Student: What kind of surface does this nanobody cover on the head-tail connector protein from Clostridium perfringens?

Tutor: A helical one, where nonpolar side chains lie among polar and charged ones. All the structures and binding outcomes we discuss come from a prediction model, and none is measured.

Student: The target sequence is: MKINEVDINYLKQYLIIDEDDDDTLLSIILEAGKAYIENFTGQNFSYLNSKPDITIALLSLCTDLYENREFTVKDNNTNKIVNTILNMHKIDNLG

The starting nanobody is: QVQLVESGGGLVQPGRSLRLSCAASGYDGGIILWAWYRQAPGKQRELVASITIRGTTYYADSVKGRFTISRDNGKNTVYLQMNSLKPEDTAVYYCNVNLGEYWGQGTQVTVSS

Computed backbone of the complex, before any changes:
């Protein structure tokens, strides 16, 4: 699954959401997650779209934003998994 | 301890402008999304505008073209420039980070003749 294939319909299936009430919020969350990954890694969309583990990071990040709204959660396992994947793709680590 | 402090509200006449500011402190995680919400008396809180870490913005239809959200990455601060204000913009305005449950005290915006 590539990140360009993740739209709000896919995200709703992933999060088990049956209604349309949150469609605007989900669109915002998806764009925020993509922006965060681009900023963190420094990579362009073409590179990121070719990496399946980046898709896992995007879905994990969107899940965290949607379901876990407590900003005091510092040791969230989702954040650790996301950070591990994103660090592997940081532009500084591409020799 | 995360704190969000809004400022810049006030009483203004229709057609005038205000600029709101929100400073975040104590947040240990990455800031992924800034948002401004507003709540008028007796109404539910509504999303007004949001901005991502890369600058991608969203605006509610009721404020599109009149309000501009921006951020200063170096200061952990988000702004809302509100132009051409209308009486229906009267509300307490709250900033929010990462859709978290903490909100600042809010800043009152009142648009009245």
């Amino acid at each position: 699954m590539k990140i360009n294939e993740v739209d709000i319909n896919y995200l709703k299936q992933y999060l088990i959401i049956d209604e349309d009430d949150d469609d605007t919020l989900l669109s915002i969350i998806l764009e925020a997650g993509k922006a965060y990954i681009e900023n963190f890694t420094g990579q362009n969309f073409s590179y990121l779209n070719s990496k399946p583990d980046i898709t896992i990071a995007l879905l994990s990040l969107c899940t965290d934003l949607y379901e876990n709204r407590e900003f005091t959660v510092k040791d969230n396992n989702t954040n650790k998994i996301v950070n591990t994947i994103l660090n592997m793709h940081k532009i500084d680590n591409l020799g | 301890q995360v704190q969000l402090v809004e400022s810049g509200g006030g009483l203004v006449q229709p057609g005038r402008s205000l600029r709101l500011s929100c400073a975040a402190s104590g947040y240990d995680g990455g800031i992924i999304l800034w948002a401004w919400y507003r709540q008028a008396p007796g109404k539910q809180r509504e999303l007004v505008a949001s901005i991502t870490i890369r600058g991608t913005t969203y605006y509610a239809d009721s404020v599109k073209g009149r309000f501009t959200i921006s951020r200063d990455n170096g200061k952990n601060t988000v702004y809302l420039q509100m132009n051409s204000l209308k009486p229906e913009d009267t509300a307490v305005y709250y900033c929010n980070v990462n859709l978290g449950e903490y909100w600042g005290q809010g800043t009152q915006v009142t648009v009245s003749s």

Tutor: We number each chain sequentially, without an antibody numbering scheme. Substitutions are always in the binder, and each round is compared with the parent, the best design so far.

Student: The first round makes Y58F in CDR2 and E101R in CDR3. What do the old residues touch?

Tutor: We can't say, since the starting design has no reliable placement on the target. The variant is expected to be a far stronger binder and becomes the parent. Phe58 rests against the target's Thr24 and Ile28, while Arg101 lies along its Arg69 and forms a salt bridge with its Glu70. Reversing the charge plausibly suits Glu70, and dropping a hydroxyl may suit Ile28, but their contributions can't be separated.

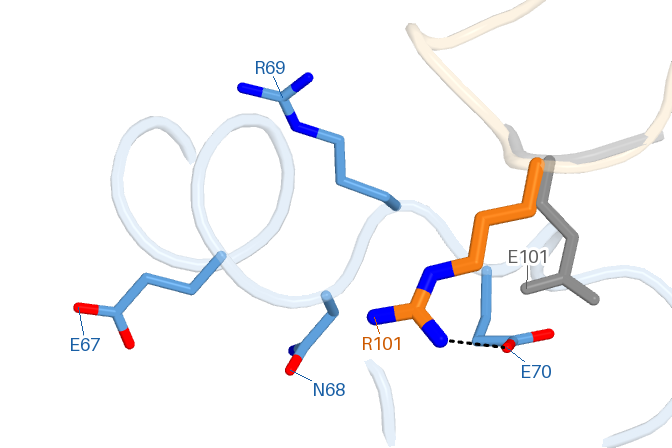
E101R near the target's Glu67, Asn68, Arg69 and Glu70, with the old side chain gray, the new one orange and target residues blue. Dashes in these pictures mark polar contacts in a single prediction; the text goes by what most predictions agree on, which may be fewer bonds.

Student: Next come R54E and R101K. Besides that bridge at 101, what is involved?

Tutor: Arg54, in CDR2, contacts the target's Ala35, Glu38 and Asn39, with a salt bridge to Glu38. This pair is expected to give a weaker binder, so the parent stays. Glu54 hydrogen-bonds to Asn39 but puts negative charge beside Glu38, and Lys101 only grazes Arg69 and Glu70. Losing both bridges probably outweighs a new contact between the binder's Thr52 and Ala35.

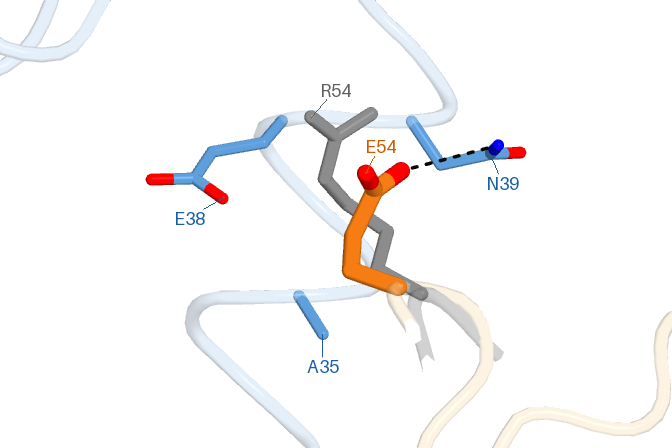
R54E beside the target's Ala35, Glu38 and Asn39.

Student: What about G29L, N98G and Y102N together?

Tutor: Gly29, in CDR1, brushes the target's Thr72. In CDR3, Asn98 sits against the target's Leu65, and Tyr102 has no lasting contact. We expect a much weaker binder and keep the parent. The model can no longer place the nanobody reliably. Removing one glycine and adding another could disturb both loops, though no single culprit is identifiable.

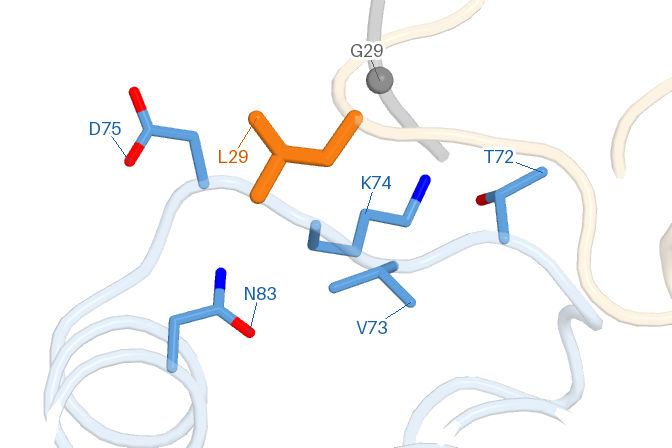
G29L with the target's Thr72, Val73, Lys74, Asp75 and Asn83.

Student: And Y27F with R101H?

Tutor: Tyr27, in CDR1, has no consistent partner, while Arg101 bridges to Glu70. The expectation is a far weaker binder, and neither is kept. Phe27 skims the target's Thr72, and the binder's Ile32 loses the target's Leu61. His101 still contacts Arg69 and Glu70, but without a salt bridge. Being shorter and mostly neutral, histidine may be a poor substitute, although Phe27 could also contribute.

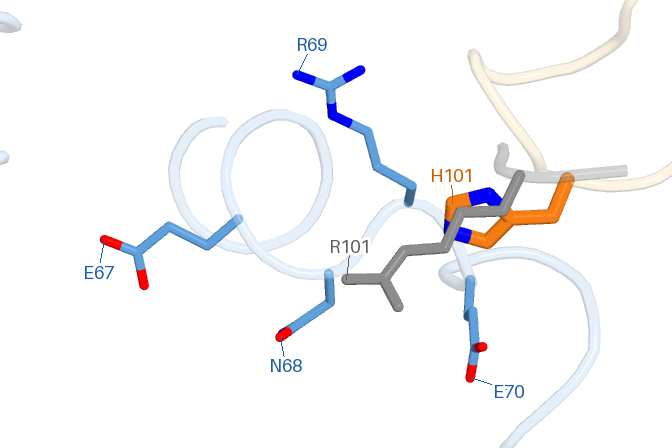
R101H near the target's Glu67, Asn68, Arg69 and Glu70.

Student: How does Y27N fare alone, replacing that tyrosine with no regular target contact?

Tutor: It is expected to be a weaker binder, so Tyr27 stays. Asn27 finds no steady partner either, and Ile32 again loses Leu61. Since both replacements at 27 accompany that loss, the tyrosine may support the shape of CDR1.

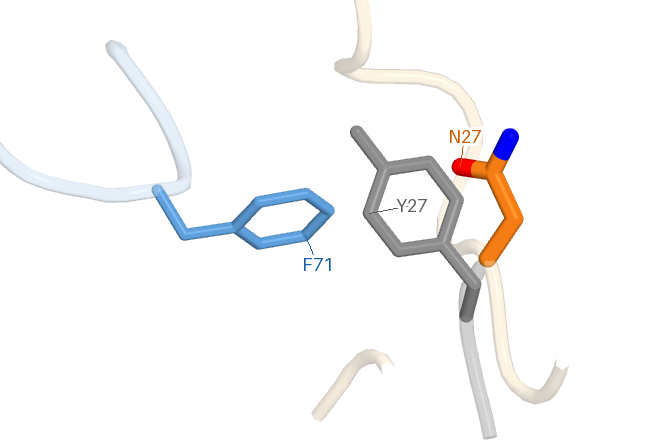
Y27N near the target's Phe71, with the old binder laid onto the new pose.

Student: The next round combines G26R and N98D.

Tutor: Gly26, in CDR1, makes no persistent contact, and Asn98 touches Leu65. A far weaker binder is expected, and the parent stands. No dependable pose emerges. Aspartate would bring charge against a nonpolar leucine, but losing the glycine could matter too.

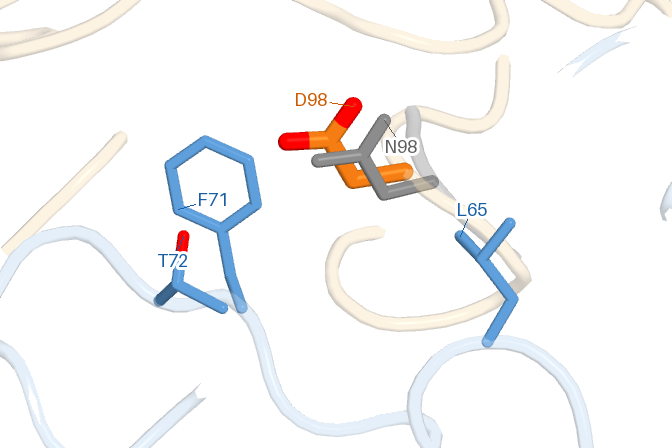
N98D near the target's Leu65, Phe71 and Thr72, with the variant laid onto the earlier design's pose.

Student: What happens with N98D, L99I and R101G, all in CDR3?

Tutor: Asn98 meets Leu65, Leu99 nestles against the target's Leu25 and Ile29, and Arg101 pairs with Glu70. The trio is expected to make a much weaker binder and is dropped. Its placement is uncertain. Glycine cannot form the salt bridge, and isoleucine branches closer to the backbone than leucine, so several things may suffer at once.

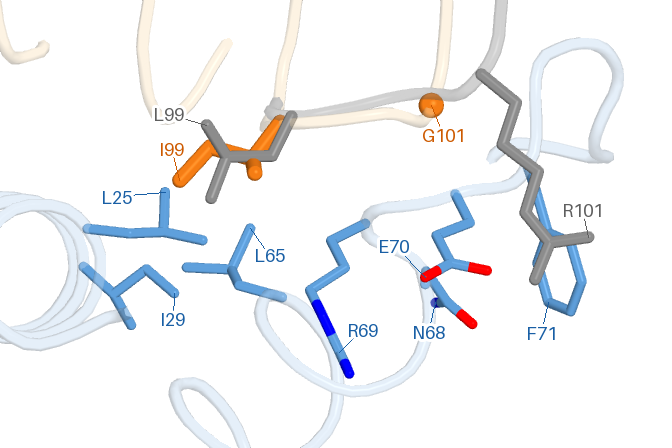
L99I and R101G with the target's Leu25, Ile29, Leu65 and Asn68 through Phe71.

Student: Then N98Y alone, at the residue touching Leu65?

Tutor: That is expected to be a far weaker binder, so Asn98 remains. Again there is no trustworthy pose, and this time one substitution is responsible. A large ring may not fit where the compact asparagine sits.

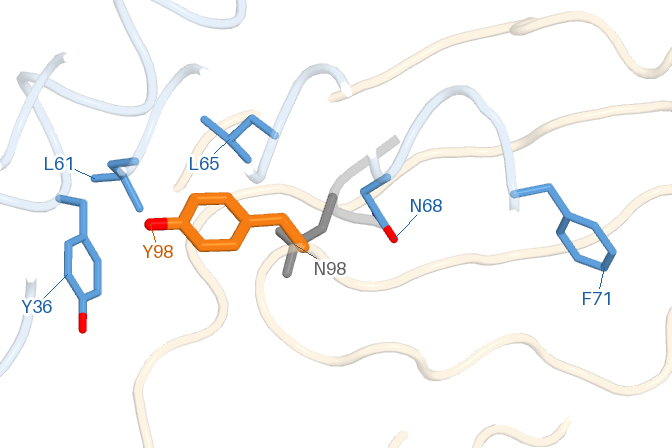
N98Y among the target's Tyr36, Leu61, Leu65, Asn68 and Phe71.

Student: Now I32M, R54K and G100T. What do they replace?

Tutor: Ile32, in CDR1, contacts the target's Tyr36, Leu61 and Leu65. Arg54 bridges to Glu38, and Gly100, in CDR3, grazes Arg69. This design is expected to be a stronger binder, and all three enter the new parent. Met32 keeps the old partners and also reaches the target's Ala32 and Phe71, while the binder's Leu99 gains Leu65. Thr100 still only grazes Arg69, and Lys54 retains just Ala35. Flexible methionine may fill the nonpolar patch better, though it isn't tested alone. The Glu38 bridge appears dispensable here.

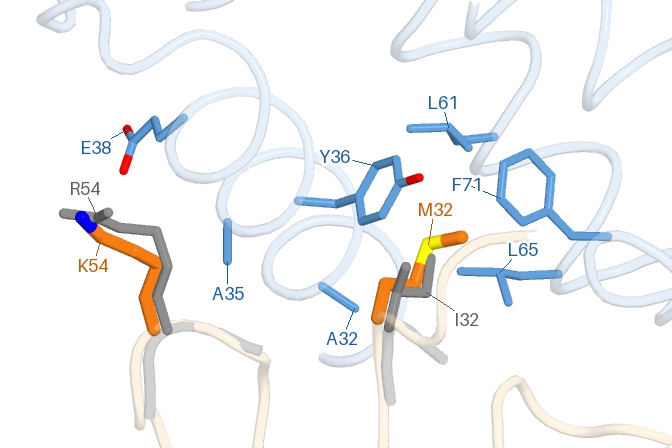
I32M and R54K with the target's Ala32, Ala35, Tyr36, Glu38, Leu61, Leu65 and Phe71.

Student: What does G30D do in CDR1?

Tutor: Gly30 lightly touches the target's Tyr36, Phe71 and Thr72. With aspartate we expect a stronger binder, which becomes the parent. Asp30 lies against Tyr36 and hydrogen-bonds to it, and Lys54 picks up Asn39. Meanwhile Met32 loses Phe71, and the binder's Tyr27 and Asn98 lose contacts with Thr72. A well-placed hydrogen bond seems worth more than those contacts.

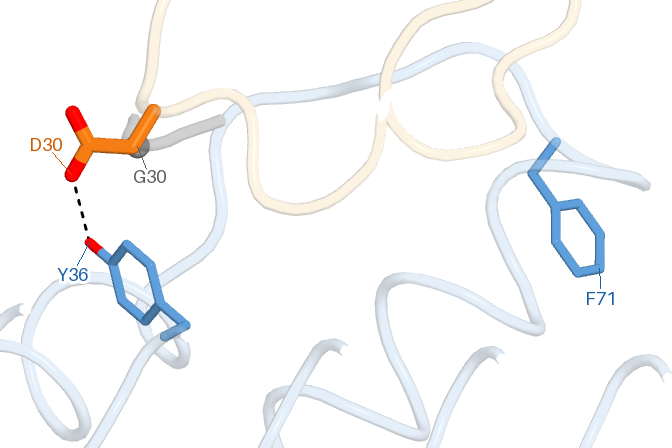
G30D beside the target's Tyr36 and Phe71.

Student: How about T52L with Y102L?

Tutor: Thr52, in CDR2, sits against the target's Glu31 and Ala32, while Tyr102 has no stable contact. The result is expected to be a far weaker binder, and the parent is retained. Leu52 keeps the same partners and Leu102 finds none, but the binder's Leu33 loses Ile28. The contacts explain little of so large a drop.

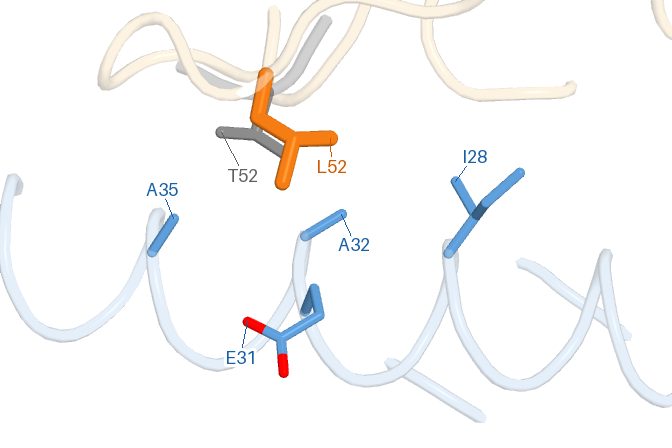
T52L with the target's Ile28, Glu31, Ala32 and Ala35.

Student: And S50R, in CDR2?

Tutor: Ser50 only just reaches the target's Ile28. A much weaker binder is expected, so serine stays. Arg50 contacts Ile28 and forms a salt bridge with Glu31, and the binder's Leu99 and Thr100 gain contacts. However, Leu33 loses Ile28, Thr52 loses Ala32, Phe58 loses Thr24, and Arg101 comes near the like charge of the target's Arg69. The long side chain probably disrupts its neighbours' fit more than its bridge can repay.

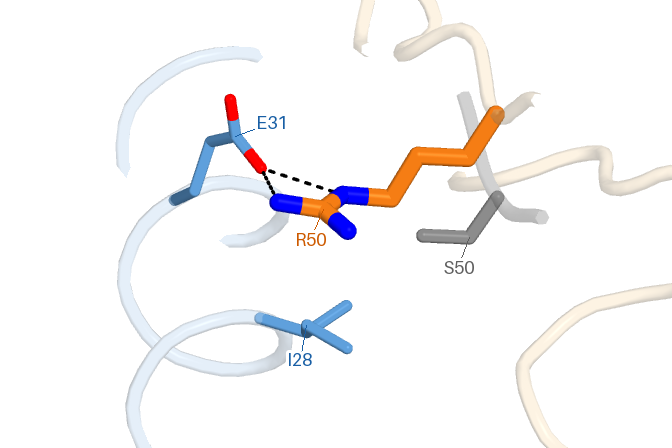
S50R beside the target's Ile28 and Glu31.

Student: Next are T52N, I53F and L99I.

Tutor: Thr52 touches Glu31 and Ala32, and Ile53 covers the target's Ala35, Tyr36 and Asn39. Leu99 now contacts Leu25, Ile29, Leu65 and Arg69, with a backbone-to-backbone hydrogen bond to Arg69. Together these are expected to yield a far weaker binder, and none carries forward. Asn52 keeps only Ala32, Phe53 keeps only Asn39, and Ile99 loses Leu65 and the hydrogen bond. Lys54 also loses Asn39, although Tyr27 gains the target's Phe71. The original shapes seem to fit better, but the blame can't be divided.

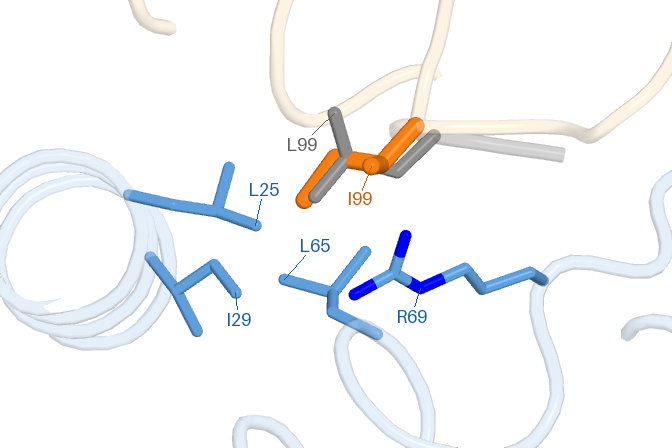
L99I among the target's Leu25, Ile29, Leu65 and Arg69.

Student: What of D30R and S50D, where Asp30 hydrogen-bonds to Tyr36 and Ser50 brushes Ile28?

Tutor: We expect a far weaker binder and leave the parent unchanged. The model finds no convincing arrangement. Arginine cannot accept a hydrogen bond as aspartate does, and Asp50 would put negative charge near the target's Ile28 and Glu31. Either could be costly.

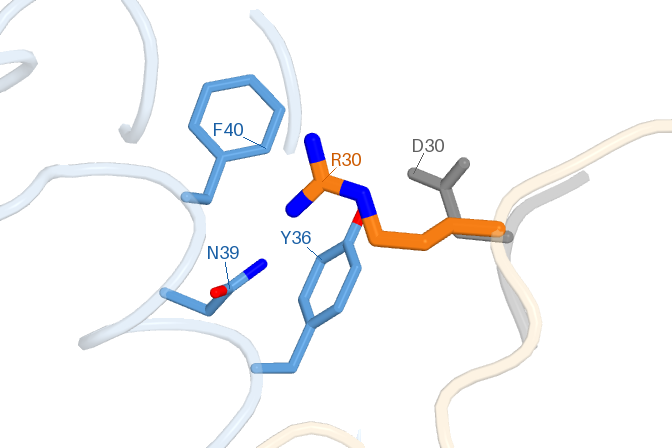
D30R near the target's Tyr36, Asn39 and Phe40, with the variant laid onto the earlier design's pose.

Student: And L33N, in CDR1?

Tutor: Leu33 rests on the target's Ile28 and Ala32. This variant is expected to be a much weaker binder, so leucine is kept. Asn33 holds only Ala32. The binder's Leu47 and Leu99 now touch Ile28, but Asn98 loses Leu65 and Arg101 approaches the positive charge of Arg69. A polar amide probably covers this nonpolar spot poorly, letting the interface shift.

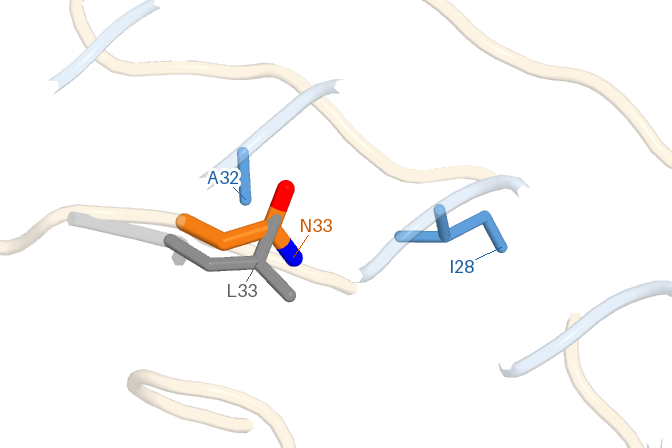
L33N beside the target's Ile28 and Ala32.

Student: What about N98W?

Tutor: In this parent, Asn98 touches Leu65 and has a backbone hydrogen bond with the target's Asn68. Tryptophan is expected to make a far weaker binder and is not adopted. Trp98 contacts the target's Ala32, Gly33, Tyr36, Leu61, Leu65 and Phe71, but the nanobody sits differently and that hydrogen bond is gone. The ring takes up much of the patch Met32 covers in the parent, so its bulk probably forces the move.

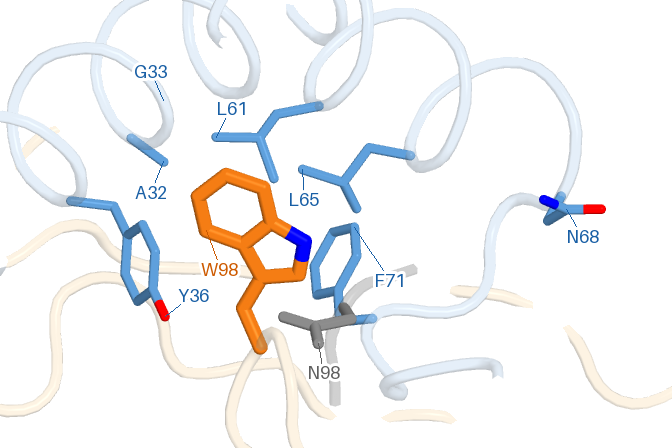
N98W among the target's Ala32, Gly33, Tyr36, Leu61, Leu65, Asn68 and Phe71.

Student: Which design comes out best overall?

Tutor: The parent carrying G30D, I32M, R54K, Y58F, G100T and E101R. It is expected to be a far stronger binder than the start, and its interface is confidently predicted.

Its sequence is: QVQLVESGGGLVQPGRSLRLSCAASGYDGDIMLWAWYRQAPGKQRELVASITIKGTTFYADSVKGRFTISRDNGKNTVYLQMNSLKPEDTAVYYCNVNLTRYWGQGTQVTVSS

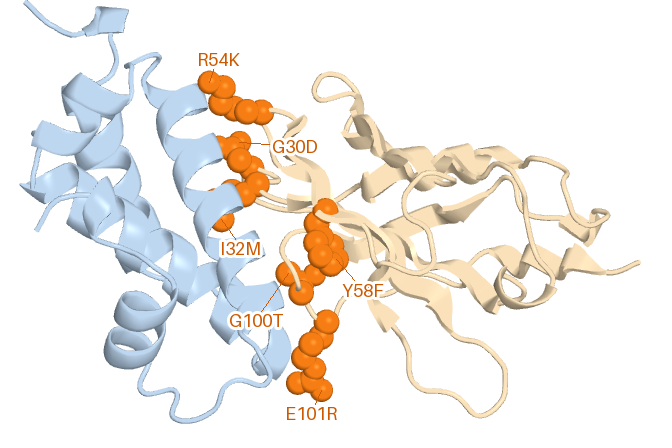
The whole final complex, with the target pale blue, the binder pale orange and side chains that differ from the start as orange spheres.

Student: So what does this target want from a binder?

Tutor: The predictions favor nonpolar side chains fitted to its helices: Met32 on the target's Tyr36, Leu61 and Leu65, Leu33 and Phe58 around its Ile28, Ile53 by its Ala35, and Leu99 on its Leu25, Ile29 and Leu65. Among polar residues, they favor Asp30 hydrogen-bonding to Tyr36, compact Thr52 by Glu31, Asn98 and Thr100 by Asn68, and Arg101, which in the final model lies along Arg69 and hydrogen-bonds to the backbone of Glu70. Lys54 serves without a salt bridge. Several of these preferences rest on combined substitutions and are less certain.

The clearest things to avoid are large rings at binder position 98, arginine in place of the small Ser50, and asparagine in place of Leu33 or Tyr27. Negative charge at 54, facing Glu38, is also suspect. An added contact or salt bridge is unlikely to improve predicted binding if it displaces the packing around it.